# Substitutions in a minibinder against a plasmid stabilization protein

The starting design is a 70-residue minibinder that rests two helices and several loops against a plasmid stabilization protein from the Patescibacteria group.

Target: MKFSFEPELFRKIQEINKKNPKLSKKIQKQLRLFSIDPKYPSLKAHKLKGGLSERWSIYIEENMRMIYYLNVDEAVFFDIGTHDEVYRRK

Starting binder: QRDVFILPVVVASFYLAVKAHPDDFMGRDKRLLRRAMERLREREGPGWMDRALEELAKSPLGPSFAADPE

Backbone model:
């Protein structure tokens, strides 16, 4: 699965890479798996209900998710946060 | 009609991560990686890994996977 980041999330990931190597490692692992198989079981991928467009969630760690939408054949990640934060924003 | 779009840079990053820290990955994860590498070799040819590693080395966020904030 091809994927990209919206600019705000991309900048946040760059900060995480510098300041929180443990979280960065987990994000990288999940994105590596996602690129090969977006339905891979450890991603715990599921569709969020509501909102203006279809949104999908993947598991990063306990209380941390990344959210994407599909644009043609590309997944565009645009948010990261706790389960309650990303679910509330749906 | 593709099953999965596979980015060579992301797969190369995965390969290096498994080599550096094999205990962080389950056997199933390693098999997934092997299958992806086989598909890339078929699609891109036998030099795909070297090219992907060169591209990965150029990016300060190699794991960011070709995101362009512009």
């Amino acid at each position: 699965m091809k994927f990209s980041f919206e600019p705000e999330l991309f900048r946040k990931i760059q900060e995480i890479n510098k300041k929180n190597p443990k979280l960065s490692k987990k994000i990288q692992k999940q994105l590596r798996l996602f690129s090969i198989d977006p339905k891979y079981p450890s991603l715990k991928a599921h569709k969020l209900k509501g909102g203006l467009s279809e949104r999908w969630s993947i598991y990063i760690e306990e209380n941390m998710r990344m959210i994407y939408y599909l644009n043609v054949d590309e997944a565009v990640f645009f948010d990261i946060g706790t389960h309650d934060e990303v679910y509330r924003r749906k | 009609q593709r099953d999965v779009f596979i980015l060579p840079v992301v797969v190369a990053s995965f390969y290096l991560a498994v080599k550096a820290h094999p205990d962080d990955f389950m056997g199933r994860d390693k098999r997934l990686l092997r299958r992806a590498m086989e598909r890339l070799r078929e699609r891109e040819g036998p030099g795909w890994m070297d090219r992907a590693l060169e591209e990965l080395a150029k990016s300060p966020l190699g794991p960011s996977f070709a995101a362009d904030p512009e």

The binder's first helix sets V10, S13 and F14 against the target helix spanning R32 to I36. Its second helix brings R28, D29 and L32 to target Y40. From the loops, binder F5 meets target M1, F25 lies against target K29, and F65 touches target F3 and L31.

All structures and binding outcomes here are computed, not measured.

## Round 1: F14M+M26T

Is F14M+M26T a gain-of-affinity pair?

Result: Yes, predicted affinity improves greatly, and this variant becomes the incumbent, the best design so far.

Binder F14 touches target R32, L33 and I36, whereas methionine settles on L33. In the binder's loop, M26 has no stable contact and threonine grazes target Y40. A flexible hydrophobic chain may fit the target helix better than a rigid ring, but neither substitution is tested alone.

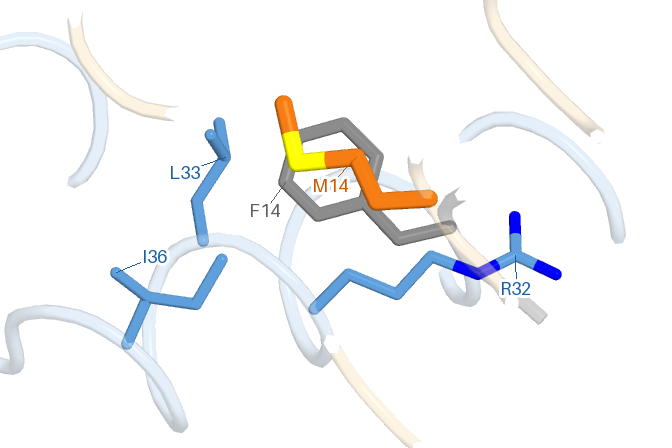
F14M beside target R32, L33 and I36, with the old side chain gray, the new one orange and target residues blue. Throughout, dashed lines are the polar contacts of just the one model drawn; some don't hold up in repeat predictions, and the text doesn't count them.

## Round 2: F25E

Does F25E weaken or strengthen the association?

Result: It sharply weakens the predicted association, so the incumbent stays.

Binder F25 lies against target K29, and the glutamate variant finds no reliable placement. Although glutamate could pair with lysine's charge, this loop site probably depends on covering lysine's hydrocarbon stem.

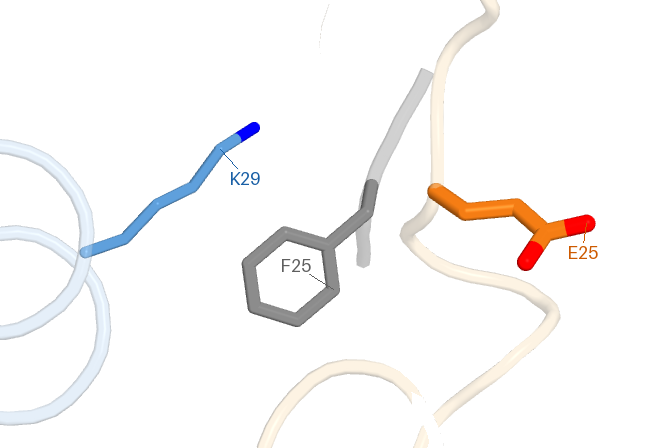
F25E near target K29, with the variant overlaid on the earlier pose.

## Round 3: A17Y+D24K

Which way does A17Y+D24K move binding?

Result: Downward. Predicted binding deteriorates greatly, and the pair is dropped.

Binder A17 skims target R32, while D24 forms a salt bridge with target K25 and a backbone hydrogen bond with K29. The variant sits differently: Y17 meets target S4 and V76 and hydrogen-bonds to E6, while K24 pairs with E6 and touches P7. Charge reversal near two lysines, added bulk, or both may disfavor the original arrangement.

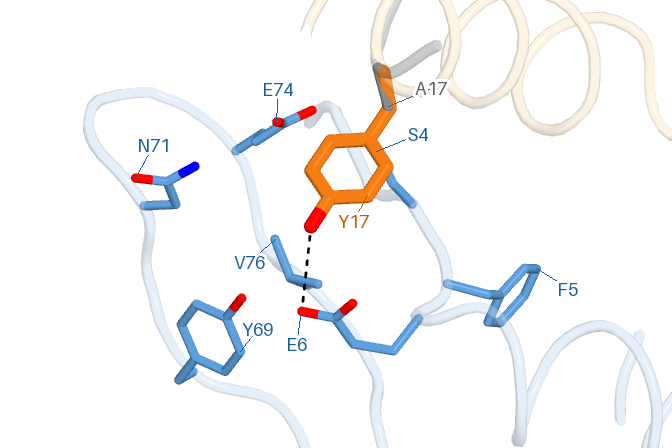
A17Y with target S4, E6 and V76, the old binder overlaid on the new pose.

## Round 4: F5Q+D29F

Is F5Q+D29F an upgrade?

Result: No, more of a predicted sidegrade. The incumbent remains.

Binder D29 gives up a salt bridge to target K29 and hydrogen bonds to Y40, while phenylalanine lies against L33, I36 and Y40. Binder Q5 loses F5's faint contacts. The pose shifts, bringing binder T26 onto target Y40 and P41 but breaking binder S13's hydrogen bond to R32. New packing may roughly offset the lost polar contacts.

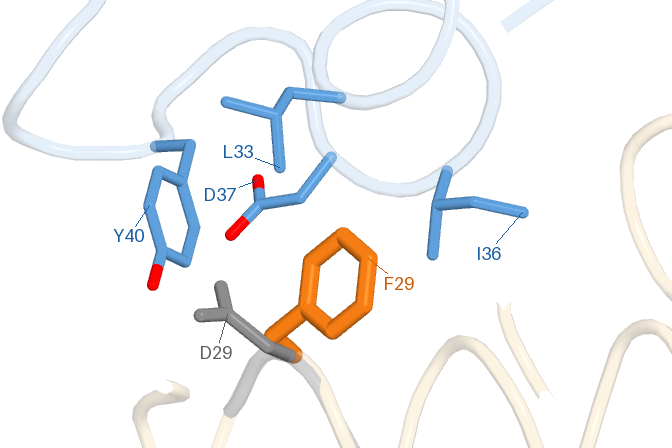
D29F with target L33, I36 and Y40, the old binder overlaid on the new pose.

## Round 5: M14W+F65N

How does M14W+F65N affect the bound state?

Result: The modelled bound state is strongly destabilised, and neither substitution is kept.

In the incumbent, binder M14 touches target L33, and F65 nestles against target I13, Q28 and L31. The variant cannot be placed with confidence. Tryptophan may crowd the helix, or small, polar asparagine may leave a largely hydrophobic patch uncovered.

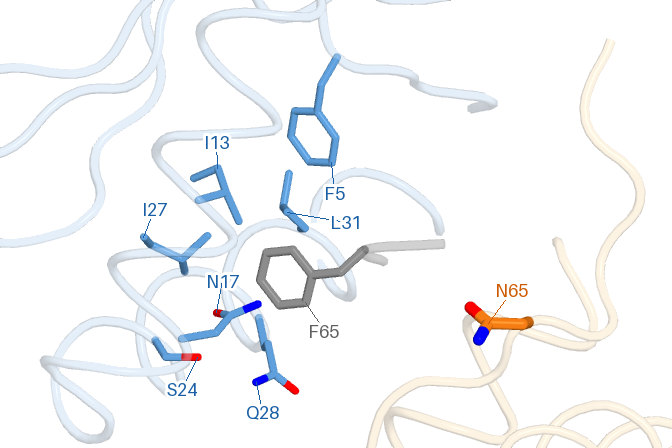
F65N overlaid on the earlier pose, near target I13, Q28 and L31.

## Round 6: M14E+P69Q

Does M14E+P69Q bring a gain in affinity?

Result: No, it greatly reduces predicted affinity. The incumbent holds.

No dependable pose emerges. Binder P69 has no lasting target contact, so suspicion falls on placing a charge where M14 meets hydrophobic target L33, though losing proline could also loosen the binder's tail.

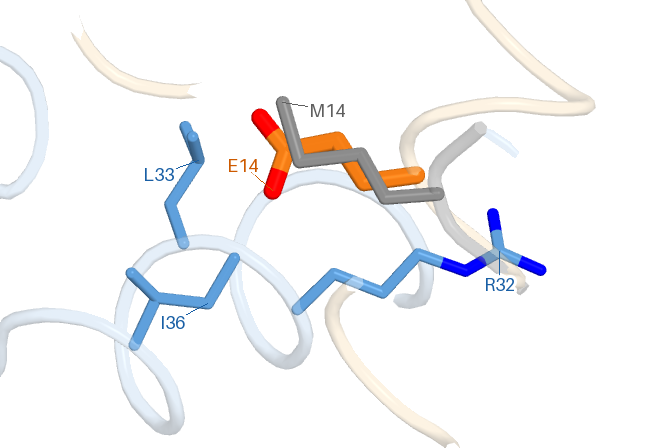
M14E overlaid on the earlier pose, beside target R32, L33 and I36.

## Round 7: V11K+R28Q

Does V11K+R28Q strengthen or weaken the association?

Result: It weakens the computed association severely and is set aside.

Binder V11 touches target I36, and binder R28 lies along target Y40 and P41. The variant's placement is uncertain. Forcing charged lysine against isoleucine is a plausible cause, although the pair does not isolate it.

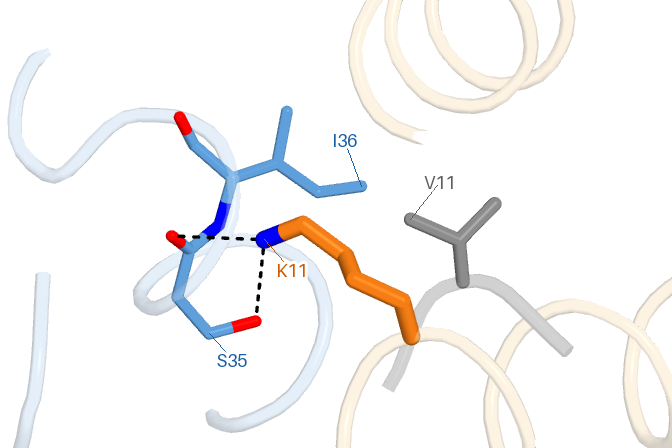
V11K beside target S35 and I36.

## Round 8: Q1N+F25H

In which direction does Q1N+F25H take binding?

Result: Steeply downward in the prediction, leaving the incumbent in place.

Binder Q1 has no regular partner, F25 covers target K29, and the variant has no convincing pose. Histidine keeps a ring but is smaller and more polar. Together with F25E, this suggests that position 25 needs a hydrophobic face.

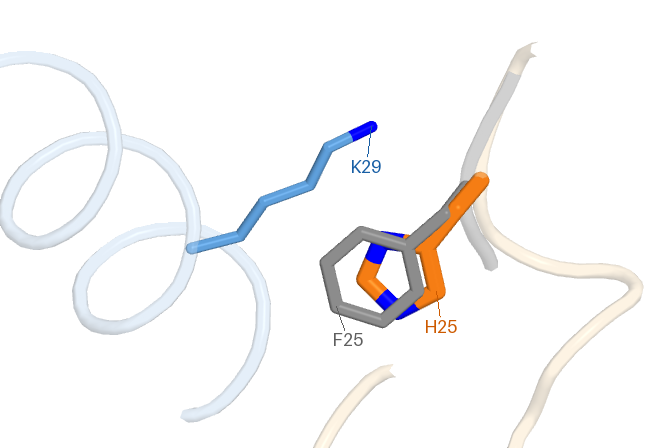
F25H overlaid on the earlier pose, next to target K29.

## Round 9: A17I+F65N

Is A17I+F65N an upgrade?

Result: No, it is a large predicted downgrade and is discarded.

Binder A17 only brushes target R32, whereas F65 engages target I13, Q28 and L31. Both variants carrying F65N lack a trustworthy pose, which points toward the missing ring, though each also enlarges a first-helix residue.

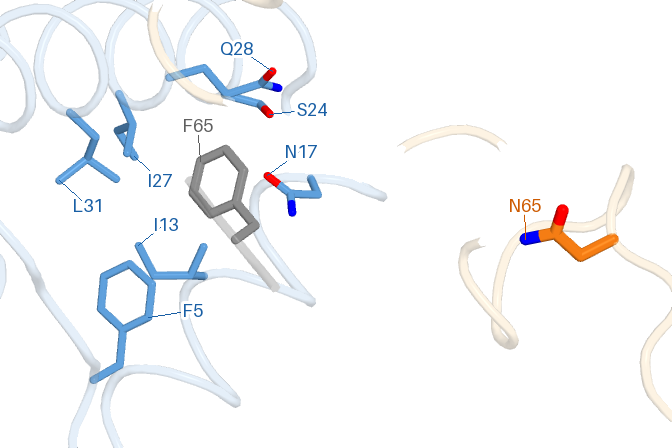
F65N overlaid on the earlier pose, among target F5, I13, Q28 and L31.

## Round 10: V4T

Is V4T a gain-of-affinity substitution?

Result: Yes, predicted affinity improves, giving a new incumbent.

Binder V4, in the opening loop, has no consistent contact. Threonine reaches target M1 and P38, and binder L7 gains contact with target K2. A similarly sized but more polar side chain may help this loop settle.

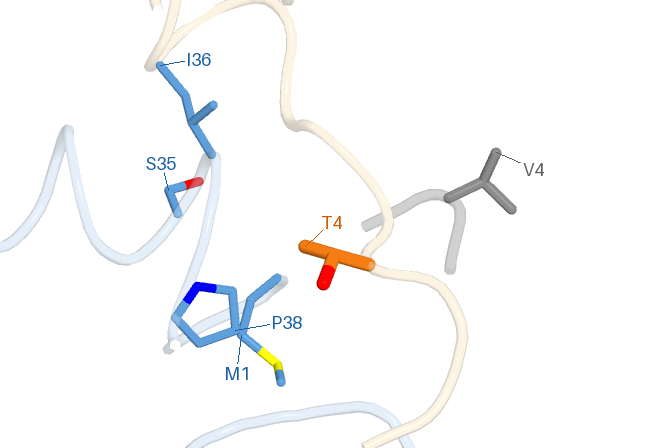
V4T with target M1 and P38, the old binder overlaid on the new pose.

## Round 11: T4V+I6T

Does T4V+I6T weaken or strengthen the association?

Result: It greatly strengthens the predicted association and becomes the incumbent.

The pose shifts. Binder position 4 moves from target M1 and P38 to K2, and position 6 trades light touches on M1, S35 and I36 for one on K2. Binder F5 loses its backbone hydrogen bond to M1, and binder L7 leaves K2, but binder R2 gains a hydrogen bond to target S4 and a salt bridge with E74.

Because valine is restored, only I6T separates this design from the round 1 incumbent. It seems to act indirectly, letting the loop lie along the target's strand.

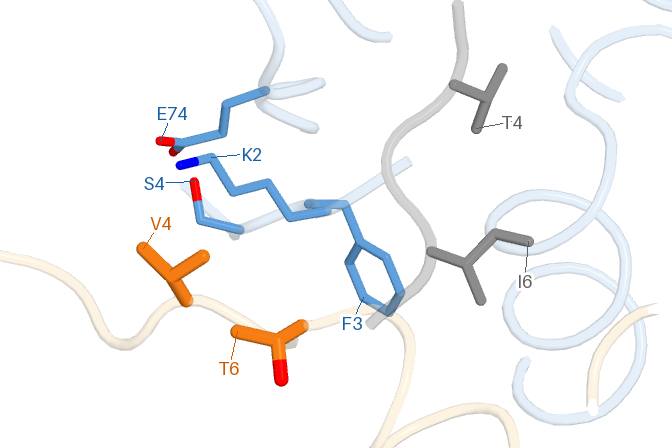
T4V+I6T with target K2, F3, S4 and E74, the old binder overlaid on the new pose.

## Round 12: A36L

Which way does binding go with A36L?

Result: Downward. Predicted binding falls sharply, so alanine stays.

Both side chains touch target I36 from the second helix. With leucine, binder F25 gains contact with target R32, but binder V11, S13 and M14 lose their respective contacts with target I36, R32 and L33. The extra bulk probably wedges the first helix away.

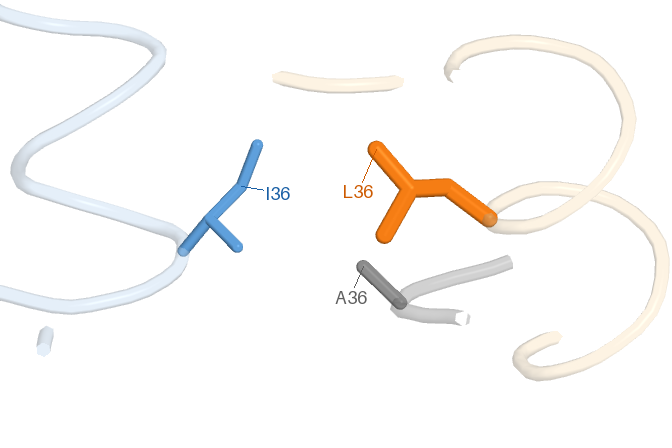
A36L beside target I36.

## Round 13: L7R+F65H

Is L7R+F65H an upgrade?

Result: No, a major downgrade in predicted binding. The incumbent stands.

Binder L7 rests on target S35 and I36, and F65 on target F3, Q28 and L31. The variant has no well-defined placement. Both substitutions put polar groups at largely hydrophobic contacts, so either could be responsible.

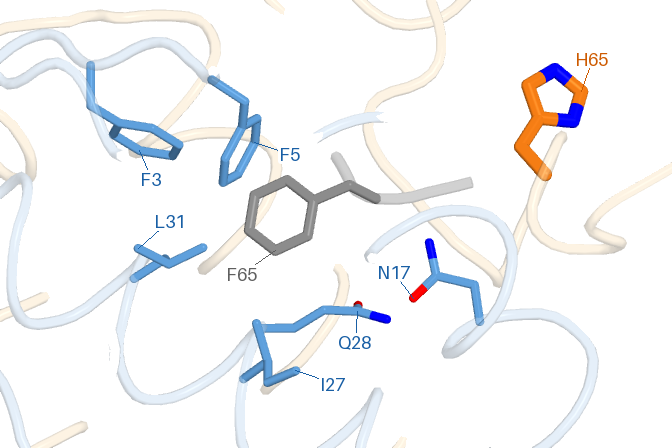
F65H overlaid on the earlier pose, near target F3, Q28 and L31.

## Round 14: R28W+D68Q

What does R28W+D68Q do to the bound state?

Result: Its predicted stability is essentially unaltered, and the pair is not kept.

Binder R28 leans on target Y40 and P41, while tryptophan only grazes Y40. Binder Q68 loses D68's faint touch on target Q28, and binder P60 gains contact with target F10. These changes may be minor or may cancel.

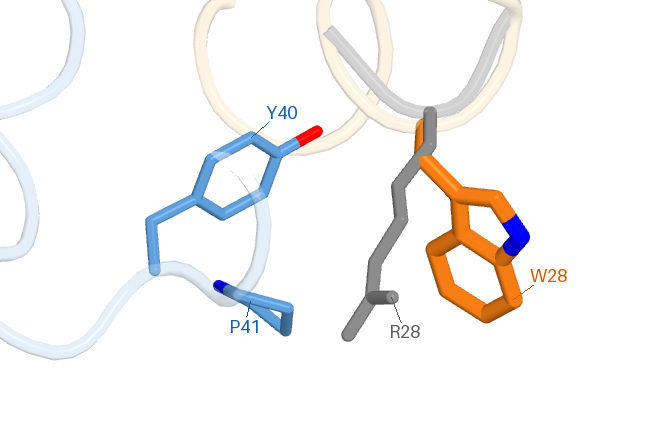
R28W beside target Y40 and P41.

## Round 15: D3E+R28G

Does D3E+R28G raise affinity?

Result: No, predicted affinity is about unchanged, and the incumbent remains.

Either acid at binder position 3 merely skims target F3, S4 and F5. Glycine gives up R28's packing but makes a backbone hydrogen bond to target Y40, while binder L32 and F65 gain contacts with target D37 and R32, respectively. The arginine side chain appears dispensable.

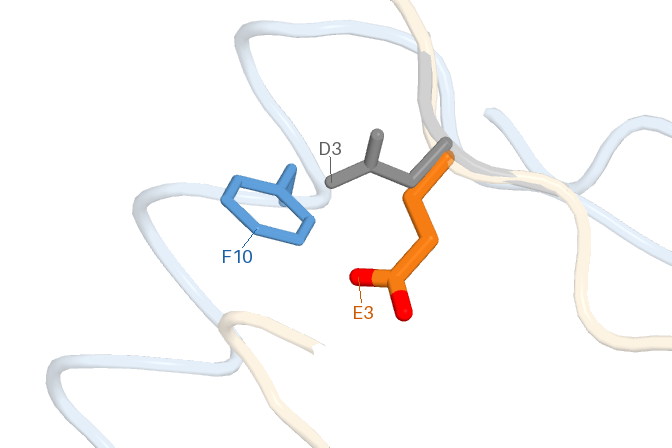
D3E shown with target F10.

## Round 16: V4T+A66P

Does V4T+A66P weaken or strengthen the association?

Result: It does neither appreciably in the prediction, and is not adopted.

Binder T4 touches target K2 just as valine does, and P66 reaches target Q28 where alanine has no settled contact. The earlier benefit of V4T may depend on the previous loop arrangement, or proline may mask it.

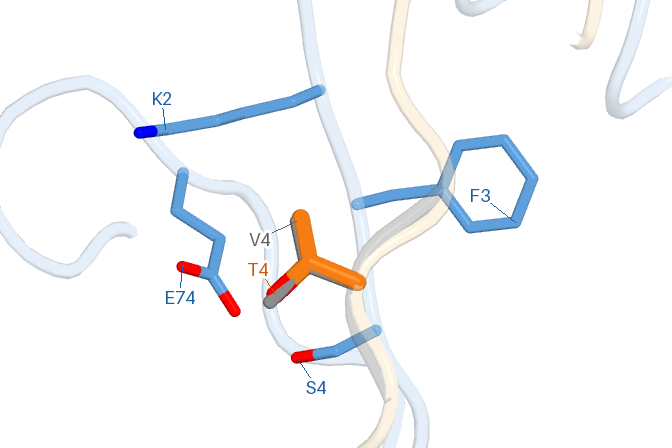
V4T beside target K2, F3, S4 and E74.

## What this target wants from a binder

The best design comes from round 11 and carries I6T+F14M+M26T. It has a confidently modelled interface and far better predicted binding than the start.

Final binder: QRDVFTLPVVVASMYLAVKAHPDDFTGRDKRLLRRAMERLREREGPGWMDRALEELAKSPLGPSFAADPE

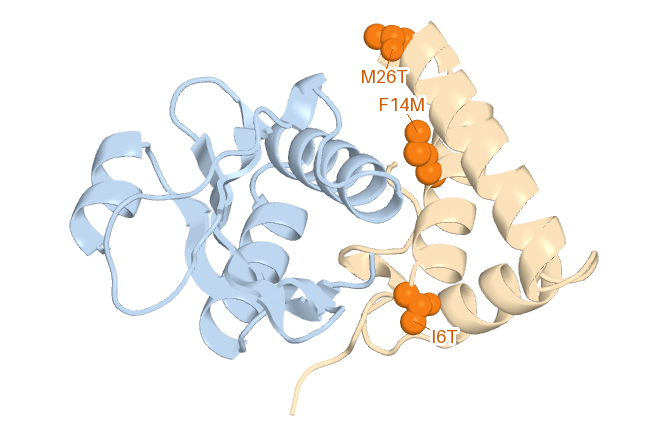
The final complex, with the target pale blue, the binder pale orange and side chains that differ from the start as orange spheres.

The predictions favor a close hydrophobic fit around target L33 and I36, supplied by binder L7, V11, M14, L32 and a small A36. They also favor phenylalanine at binder position 25, against target K29, and probably at 65, against target F3 and L31. Threonine at binder position 6 suits a loop in which R2 reaches target S4 and E74, and F5 pairs backbones with target F3.

Binder S13, D24 and D29 add polar links to target R32, K25 and K29, though a variant with phenylalanine at 29 fares about as well. Position 28 accepts very different side chains.

The predictions argue against bulk at binder position 36 and polar residues at 25. On the less certain evidence of paired substitutions, they also disfavor charge at 7, 11 or 14, tryptophan at 14, larger residues at 17, lysine at 24 and polar replacements at 65.